# Notebook: a 63-residue minibinder against a YqaJ viral recombinase domain-containing protein

The target is a YqaJ viral recombinase domain-containing protein; the sequence shown may be only one domain of it.

Target sequence: MSGRRPEKSKASQPPGLSGTDAAVALGLSPFKSPVRLWMEMTGRREMLPAGGVPSSHQASGDYWAHVLETVLSAHYRLRAGCKLRPARQTTHPKHSWMLGGGAQSVCGSTDLQLLLCIAAGLPEAAHWSGEMPLYVRARALHELVVASARTLDVMVLVGGRDLQVHRVHSTAEAAEELLAQEHAFWQCVQSQRPPPVDLAIDPRLLLTLPIERLDRAYAALDPTH

Starting binder sequence: MKDDIDEFFEELLDFAESLKTEEEVEEFLKAMKEFGFALSARQIKRLSRVVERFQKKQDKKEE

The predicted pose of the binder on its target:
């Protein structure tokens, strides 16, 4: 392992880490390991185990995730009585490798800056049986850090029947640690060195983020405050 | 909350009614199964009309 570096593919370097990449990089994703993400980002995909059947399912899954998020966003806008900017790719002002744009900006509010819409299918529904999952907390905090924002709503469709809104508040300690650990992972990508197996964010920093479950009253947002 | 989810499903069905190809409809139906959408009987009837639209076109082509 040490001393051997697989030959890098000819593909261009990735631009950075998205919010979903952040959860993976921090070791919090149940879907992908940090080493697998590192191999993907360094052009070592041909060394990965066969990931299953190449299919329209993956293309259709990405398409349908986008459709569901678009409908969720429209629904939130109507119920909250707010104006949303379309999501667009952004970068952290000091760290060009830190990619935002997974959340939409809420216009005209000083109390709420971002909306993140998530469609959680049946396999993920159990993750929402209690508190917001760690990998979602990391994703939300990533978007807050990139945008230099304090407050983000997560609207999630859970298992196709439960619609939840959670208001997430950043803390300086959690934001600083997330940035530091993402940066360390990114340095592994840049240096072509595999990430250590024990990338360590203290999960308590994410578990103790202030998060409130909102009911129908989220429609009473006051955009002038 | 129940009003919220019912209203969301009506909006999702508005989108489904705009689908233009049988392939898109098939992928929508797969997504409904994967996400476990619990539609009402009225909402199921709306959906069935979308599916029937493409079945009628298919039957005509086979003639």

Everything said here about structure or binding is computed, and none of it has been measured.

## The site

The target offers a largely nonpolar helical surface, with W64, L68, V71 and L72 leading toward the more polar H75 and R79. Beside it lie strand residues A119, L157, R161 and L163, and loop residues G121, G159, G160 and Y218.

The binder meets this surface with two helices and the loop after the second. In helix 1, D4 forms a salt bridge with R79 and hydrogen bonds with H75 and Y218, while E11 hydrogen-bonds to H75. F8, L12 and F15 cover the greasy stretch. In helix 2, E27, F28 and A31 gather around W64, and F35 reaches L68, A119, A120 and G121. F37, in the loop, rests against L68, L157 and G160.

Each variant below is compared with the parent sequence, meaning the best design so far. At first, that is the starting design.

## F9N

F9 sits in helix 1 of the binder and only grazes the target's G160. The mutation swaps a large aromatic side chain for a small polar one.

The variant is predicted to be harmless, ranking about level with the parent sequence, which stays unchanged. N9 has no lasting contact with the target. Elsewhere, F8 gains L163, while A38 loses its contacts with G160 and R161. Since F9 contributes little contact to begin with, its replacement probably has little to disturb.

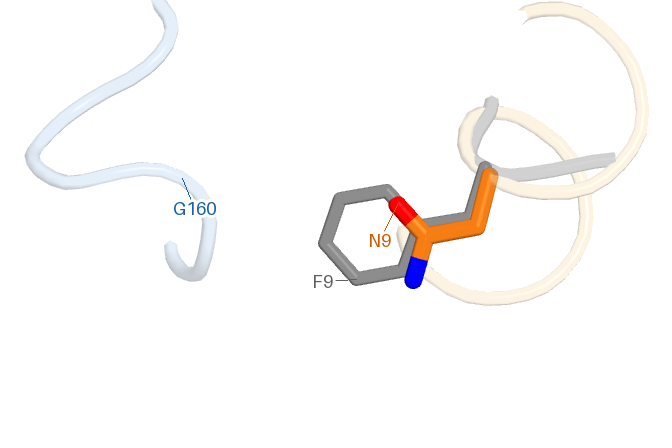
Close-up of F9N near target residue G160, with the old side chain in gray, the new one in orange and the target in blue. Here and below, any dashes link polar atoms that lie close in one sampled model; the text follows the consensus of the predictions, so the two can differ.

## F8L

F8, also in helix 1, lies against V71, L72, H75 and L157 of the target. Leucine keeps the position nonpolar but gives up the aromatic ring.

By the model, this variant is neither more nor less likely to bind, and the parent sequence is kept. L8 holds all four contacts and adds L163. Around it, D6 gains a salt bridge with R161, while F35 loses its backbone hydrogen bond with G160. Leucine is probably greasy enough to serve here.

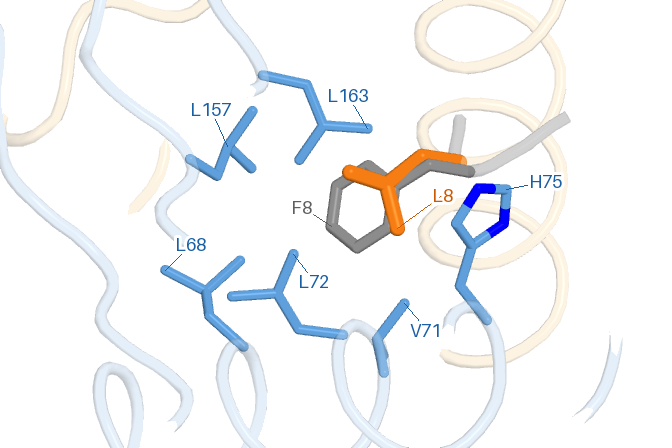
Close-up of F8L with target residues L68, V71, L72, H75, L157 and L163.

## A31D with K33R

Both mutations fall in helix 2. A31 rests against the target's W64, and K33 just reaches L122. The first introduces a negative charge; the second keeps a positive one.

The modelled interface deteriorates, and neither mutation is carried forward. The model gives no reliable placement for the new side chains, so their contacts cannot be read. A charge set against the mostly nonpolar W64 is a plausible cause, but the two mutations are not separated.

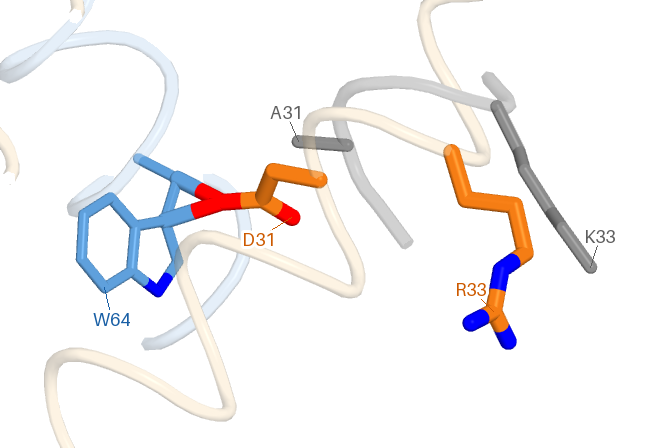
Close-up of A31D and K33R with target residue W64.

## L12F with F28W

L12, in helix 1, touches the target's L68; F28, in helix 2, lies against W64. Both mutations install a bulkier nonpolar side chain.

The pair is predicted to be harmful, and the parent sequence remains the starting design. Again the variant's pose is too uncertain to list contacts. The added bulk may not fit at one or both positions, though nothing here says which.

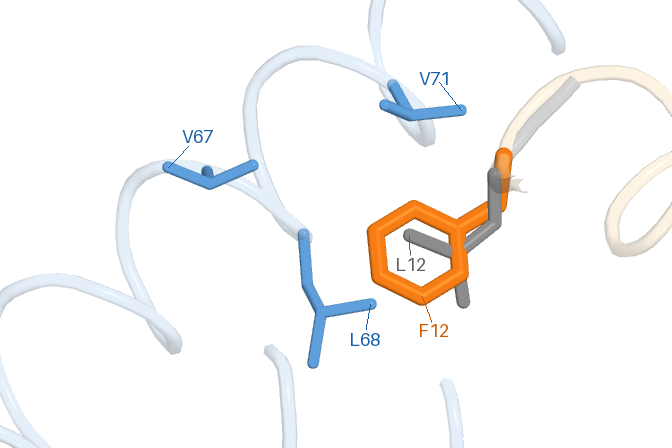
Close-up of L12F with target residues V67, L68 and V71.

## I5Y

I5 sits near the start of helix 1 and touches only R161 of the target. Tyrosine is larger and aromatic, and it carries a hydroxyl group.

The modelled interface improves, and I5Y is carried forward into a new parent sequence. Y5 now reaches L157, G160 and R161, and its side chain hydrogen-bonds to the backbone of G160. L12 also gains V71, although A38 loses its backbone hydrogen bond with G160. The likely reason is that tyrosine combines a broader contact surface with a polar group that can hydrogen-bond.

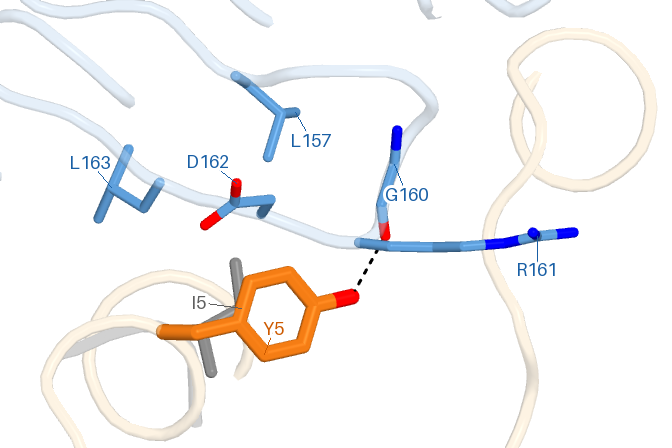
Close-up of I5Y with target residues L157, G160, R161, D162 and L163.

## A31M with F37I

In the parent sequence, A31 still rests against W64, and F37 in the loop contacts L68, L157 and G160. One mutation lengthens a side chain in helix 2; the other replaces an aromatic ring with a smaller branched chain.

The result is a large predicted loss, so both mutations are dropped. M31 covers W64 and L68, but I37 keeps only L68, and Y5 no longer rests against L157 or G160. The larger methionine may upset the fit between helix 2 and the target, but the pair leaves the blame unassigned.

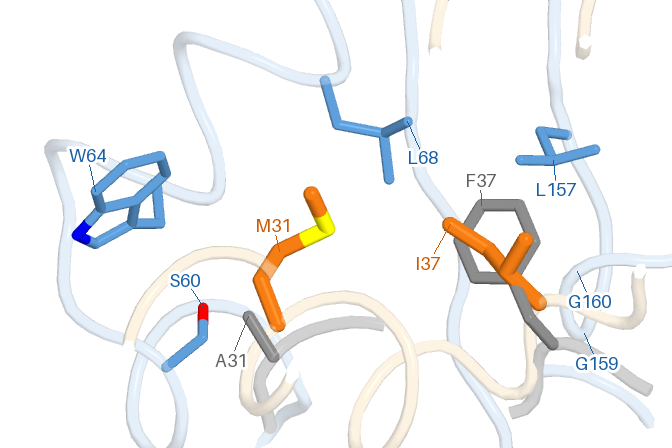
Close-up of A31M and F37I with target residues S60, W64, L68, L157, G159 and G160.

## Y5L with E11L

Y5 holds L157, G160 and R161, including the side-chain hydrogen bond to the backbone of G160. E11, further along helix 1, packs against H75 and hydrogen-bonds to it. Both mutations replace a polar-capable side chain with leucine.

This variant is far less likely to bind, by the model, and the parent sequence keeps Y5 and E11. L5 retains only R161, while L11 lies against A74, H75 and L78. Leucine cannot form side-chain hydrogen bonds, so losing them at both positions probably matters, in unknown proportion.

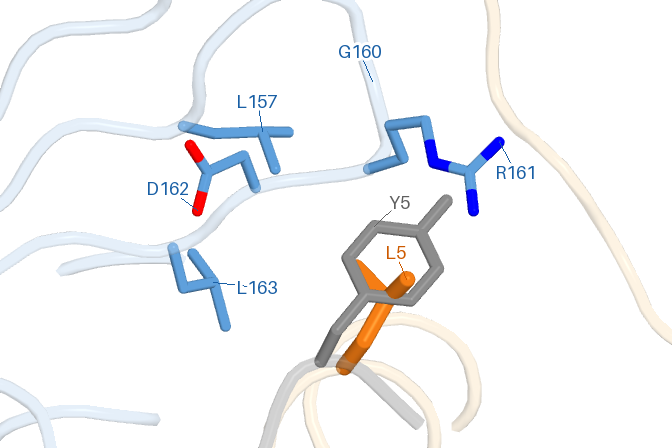
Close-up of Y5L with target residues L157, G160, R161, D162 and L163.

## D4K

D4, near the start of helix 1, hydrogen-bonds to H75 and forms a salt bridge with R79. Lysine reverses its charge.

The mutation is predicted to be strongly harmful and is not kept. No trustworthy contacts can be given for K4. With only one change made, the inference is fairly direct: a positive side chain cannot replace the salt bridge with positively charged R79, and would tend to repel it.

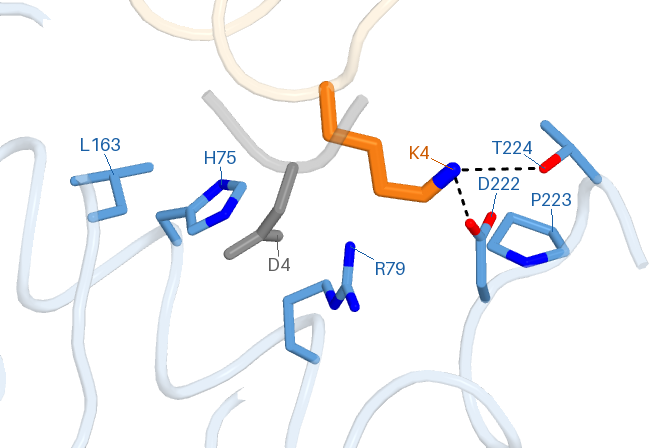
Close-up of D4K with target residues H75, R79, L163, D222, P223 and T224.

## L12I

L12 now touches both L68 and V71 of the target. Isoleucine is equally nonpolar and nearly the same size, but branches differently.

The modelled interface deteriorates badly, and L12 stays. I12 shows the same two contacts, and L19 even gains one with W64. The contacts therefore do not explain the result.

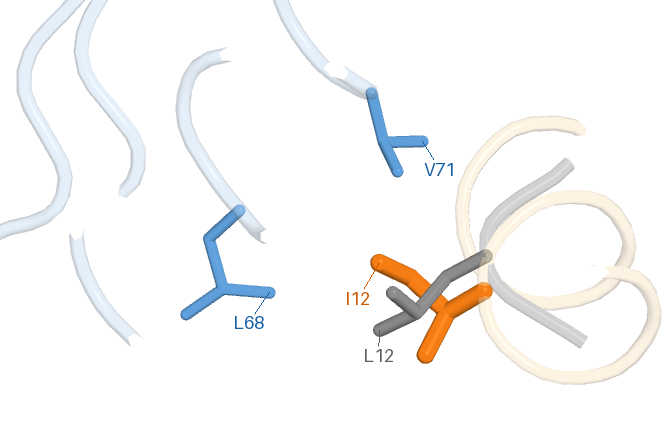
Close-up of L12I with target residues L68 and V71.

## S18T with E24D

S18, late in helix 1, has no lasting contact with the target. E24, in helix 2, merely skims W64. Both mutations are conservative: one hydroxyl side chain for another, and one acid for a shorter one.

There is a predicted gain, and both mutations enter the parent sequence. T18 still lacks a lasting contact, and D24 meets W64 as lightly as E24 did. Nothing in the contacts accounts for the improvement, nor can it be assigned to either mutation.

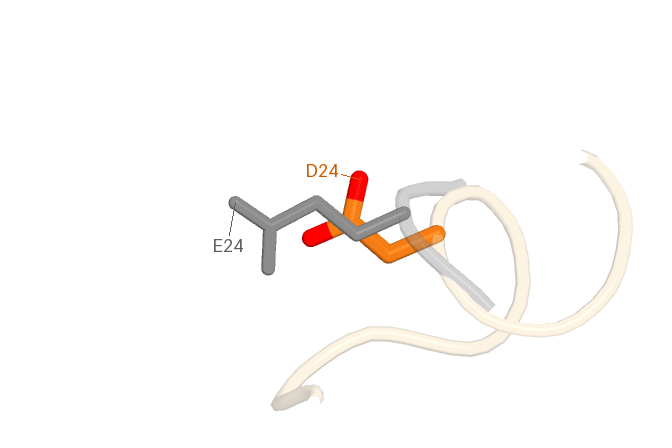
Close-up of E24D, where no target residue is close enough to be drawn.

## F37I with A38M

Both positions lie in the loop after helix 2. F37 rests against L68, L157 and G160; A38 has a slight contact with R161. F37I returns here with a different partner.

The variant is more likely to bind, by the model, and both mutations are carried forward. This time I37 keeps all three of F37's contacts, while M38 has no lasting one. E34 gains A59, S60 and a backbone hydrogen bond with L122. A smaller nonpolar side chain evidently can fill the loop position in the model, but the gain belongs to the pair.

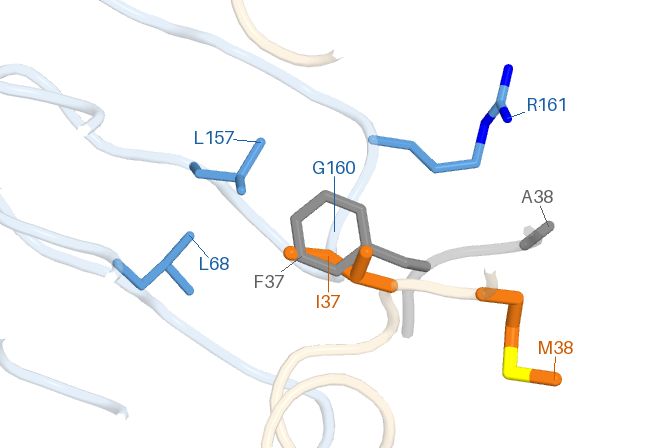
Close-up of F37I and A38M with target residues L68, L157, G160 and R161.

## E7K

E7, in helix 1, makes only a marginal contact with H75 in the current parent sequence. The mutation reverses its charge.

No real change is predicted, and E7 is retained. K7 makes the same marginal contact. So slight an interaction probably leaves little for the charge to affect.

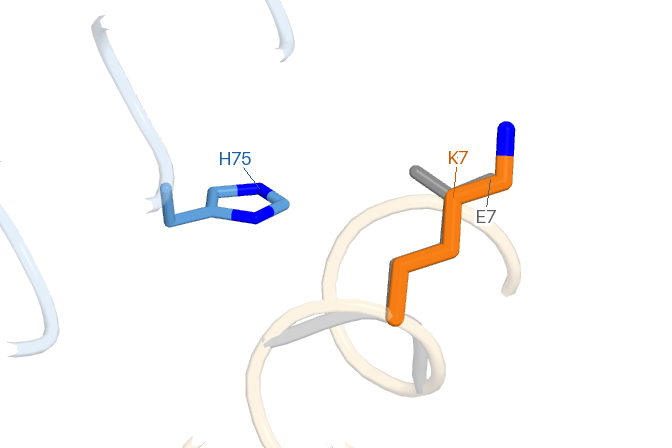
Close-up of E7K with target residue H75.

## F9V with F35Y

F9 has no lasting contact with the target. F35, in helix 2, is deeply involved: it touches S56, H57, S60, A65, L68, A119 and G121, and shares a backbone hydrogen bond with G160. Tyrosine adds a hydroxyl to that ring.

The modelled interface deteriorates, and the parent sequence stands. Y35 keeps the backbone bond but loses S56, H57 and S60, while E34 loses A59 and its bond with L122. The extra polar group may suit this largely nonpolar contact poorly, though F9V could also contribute.

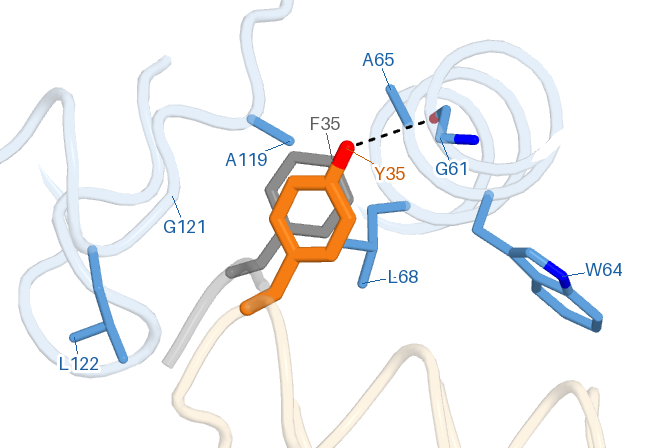
Close-up of F35Y with target residues G61, W64, A65, L68, A119, G121 and L122.

## E10D with F35Y

E10, in helix 1, has no lasting target contact, and F35 has the broad set just described. E10D shortens an acid; F35Y again adds a hydroxyl.

A large loss is predicted, and neither mutation is kept. The pose is too doubtful to describe new contacts. The result is compatible with a poor fit for the hydroxyl at position 35, but E10D is not ruled out.

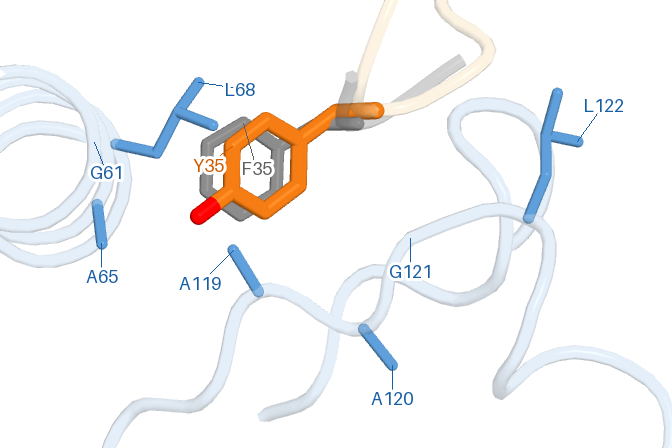
Close-up of F35Y with target residues G61, A65, L68, A119, A120, G121 and L122.

## E27T with F28P

E27 and F28 are neighbors in helix 2, and both rest against W64. The mutations bring in a smaller polar side chain and a proline.

The variant is far less likely to bind, by the model, and the parent sequence is unchanged. Its contacts cannot be placed reliably. Proline commonly disrupts helices, and F28P also removes an aromatic ring, so it is a reasonable suspect; E27T remains a possible contributor.

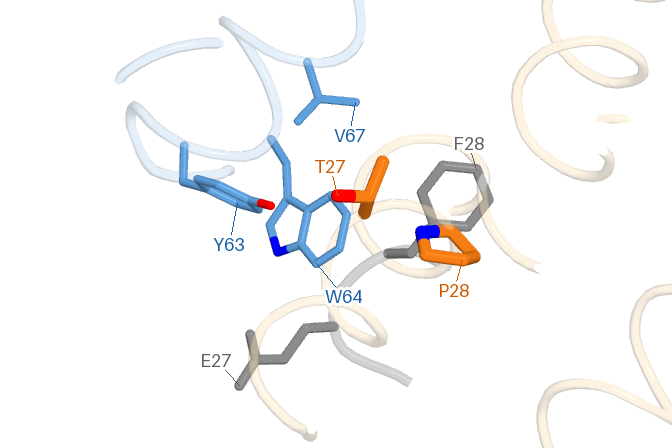
Close-up of E27T and F28P, with the variant laid onto the earlier design's pose, and target residues Y63, W64 and V67.

## The final design

The overall best is the parent sequence carrying I5Y, S18T, E24D, F37I and A38M. It ranks far above the starting design in the predictions.

Final binder sequence: MKDDYDEFFEELLDFAETLKTEEDVEEFLKAMKEFGIMLSARQIKRLSRVVERFQKKQDKKEE

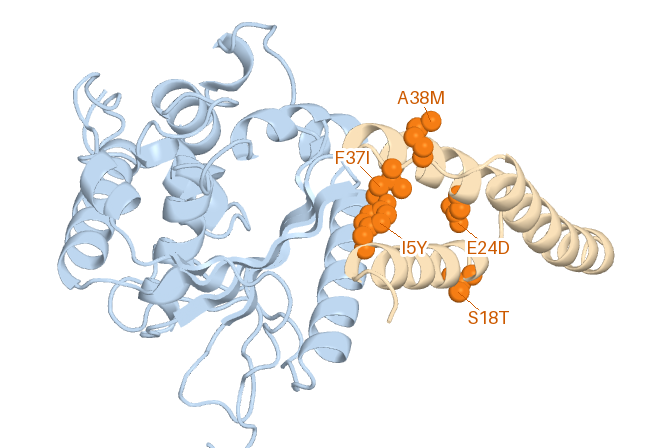
The whole final complex, with the target in pale blue, the binder in pale orange and the side chains that differ from the start as orange spheres.

## What this target wants from a binder

The predictions favor an acid at position 4, facing H75 and R79; reversing its charge alone is costly. They favor tyrosine over isoleucine at position 5, where it reaches L157, G160 and R161. E11 appears worth keeping for H75, though its replacement was tried only alongside Y5L.

Along the greasy helical surface, position 8 accepts phenylalanine or leucine. Position 12 favors leucine: even isoleucine fares much worse, for reasons the contacts do not show. Around W64, the predictions favor keeping A31 small and F28 aromatic within an intact helix, but every test there involved paired mutations. F35 is best left as phenylalanine, since both variants with tyrosine lose ground, again with partners. Position 37 needs a nonpolar side chain, and isoleucine can serve when its surroundings allow.

Positions 7 and 9 look more forgiving, with E7K and F9N both nearly neutral. The main things to avoid are a positive charge facing R79, a charge against W64 and proline within helix 2, the last two with the doubt that paired mutations leave.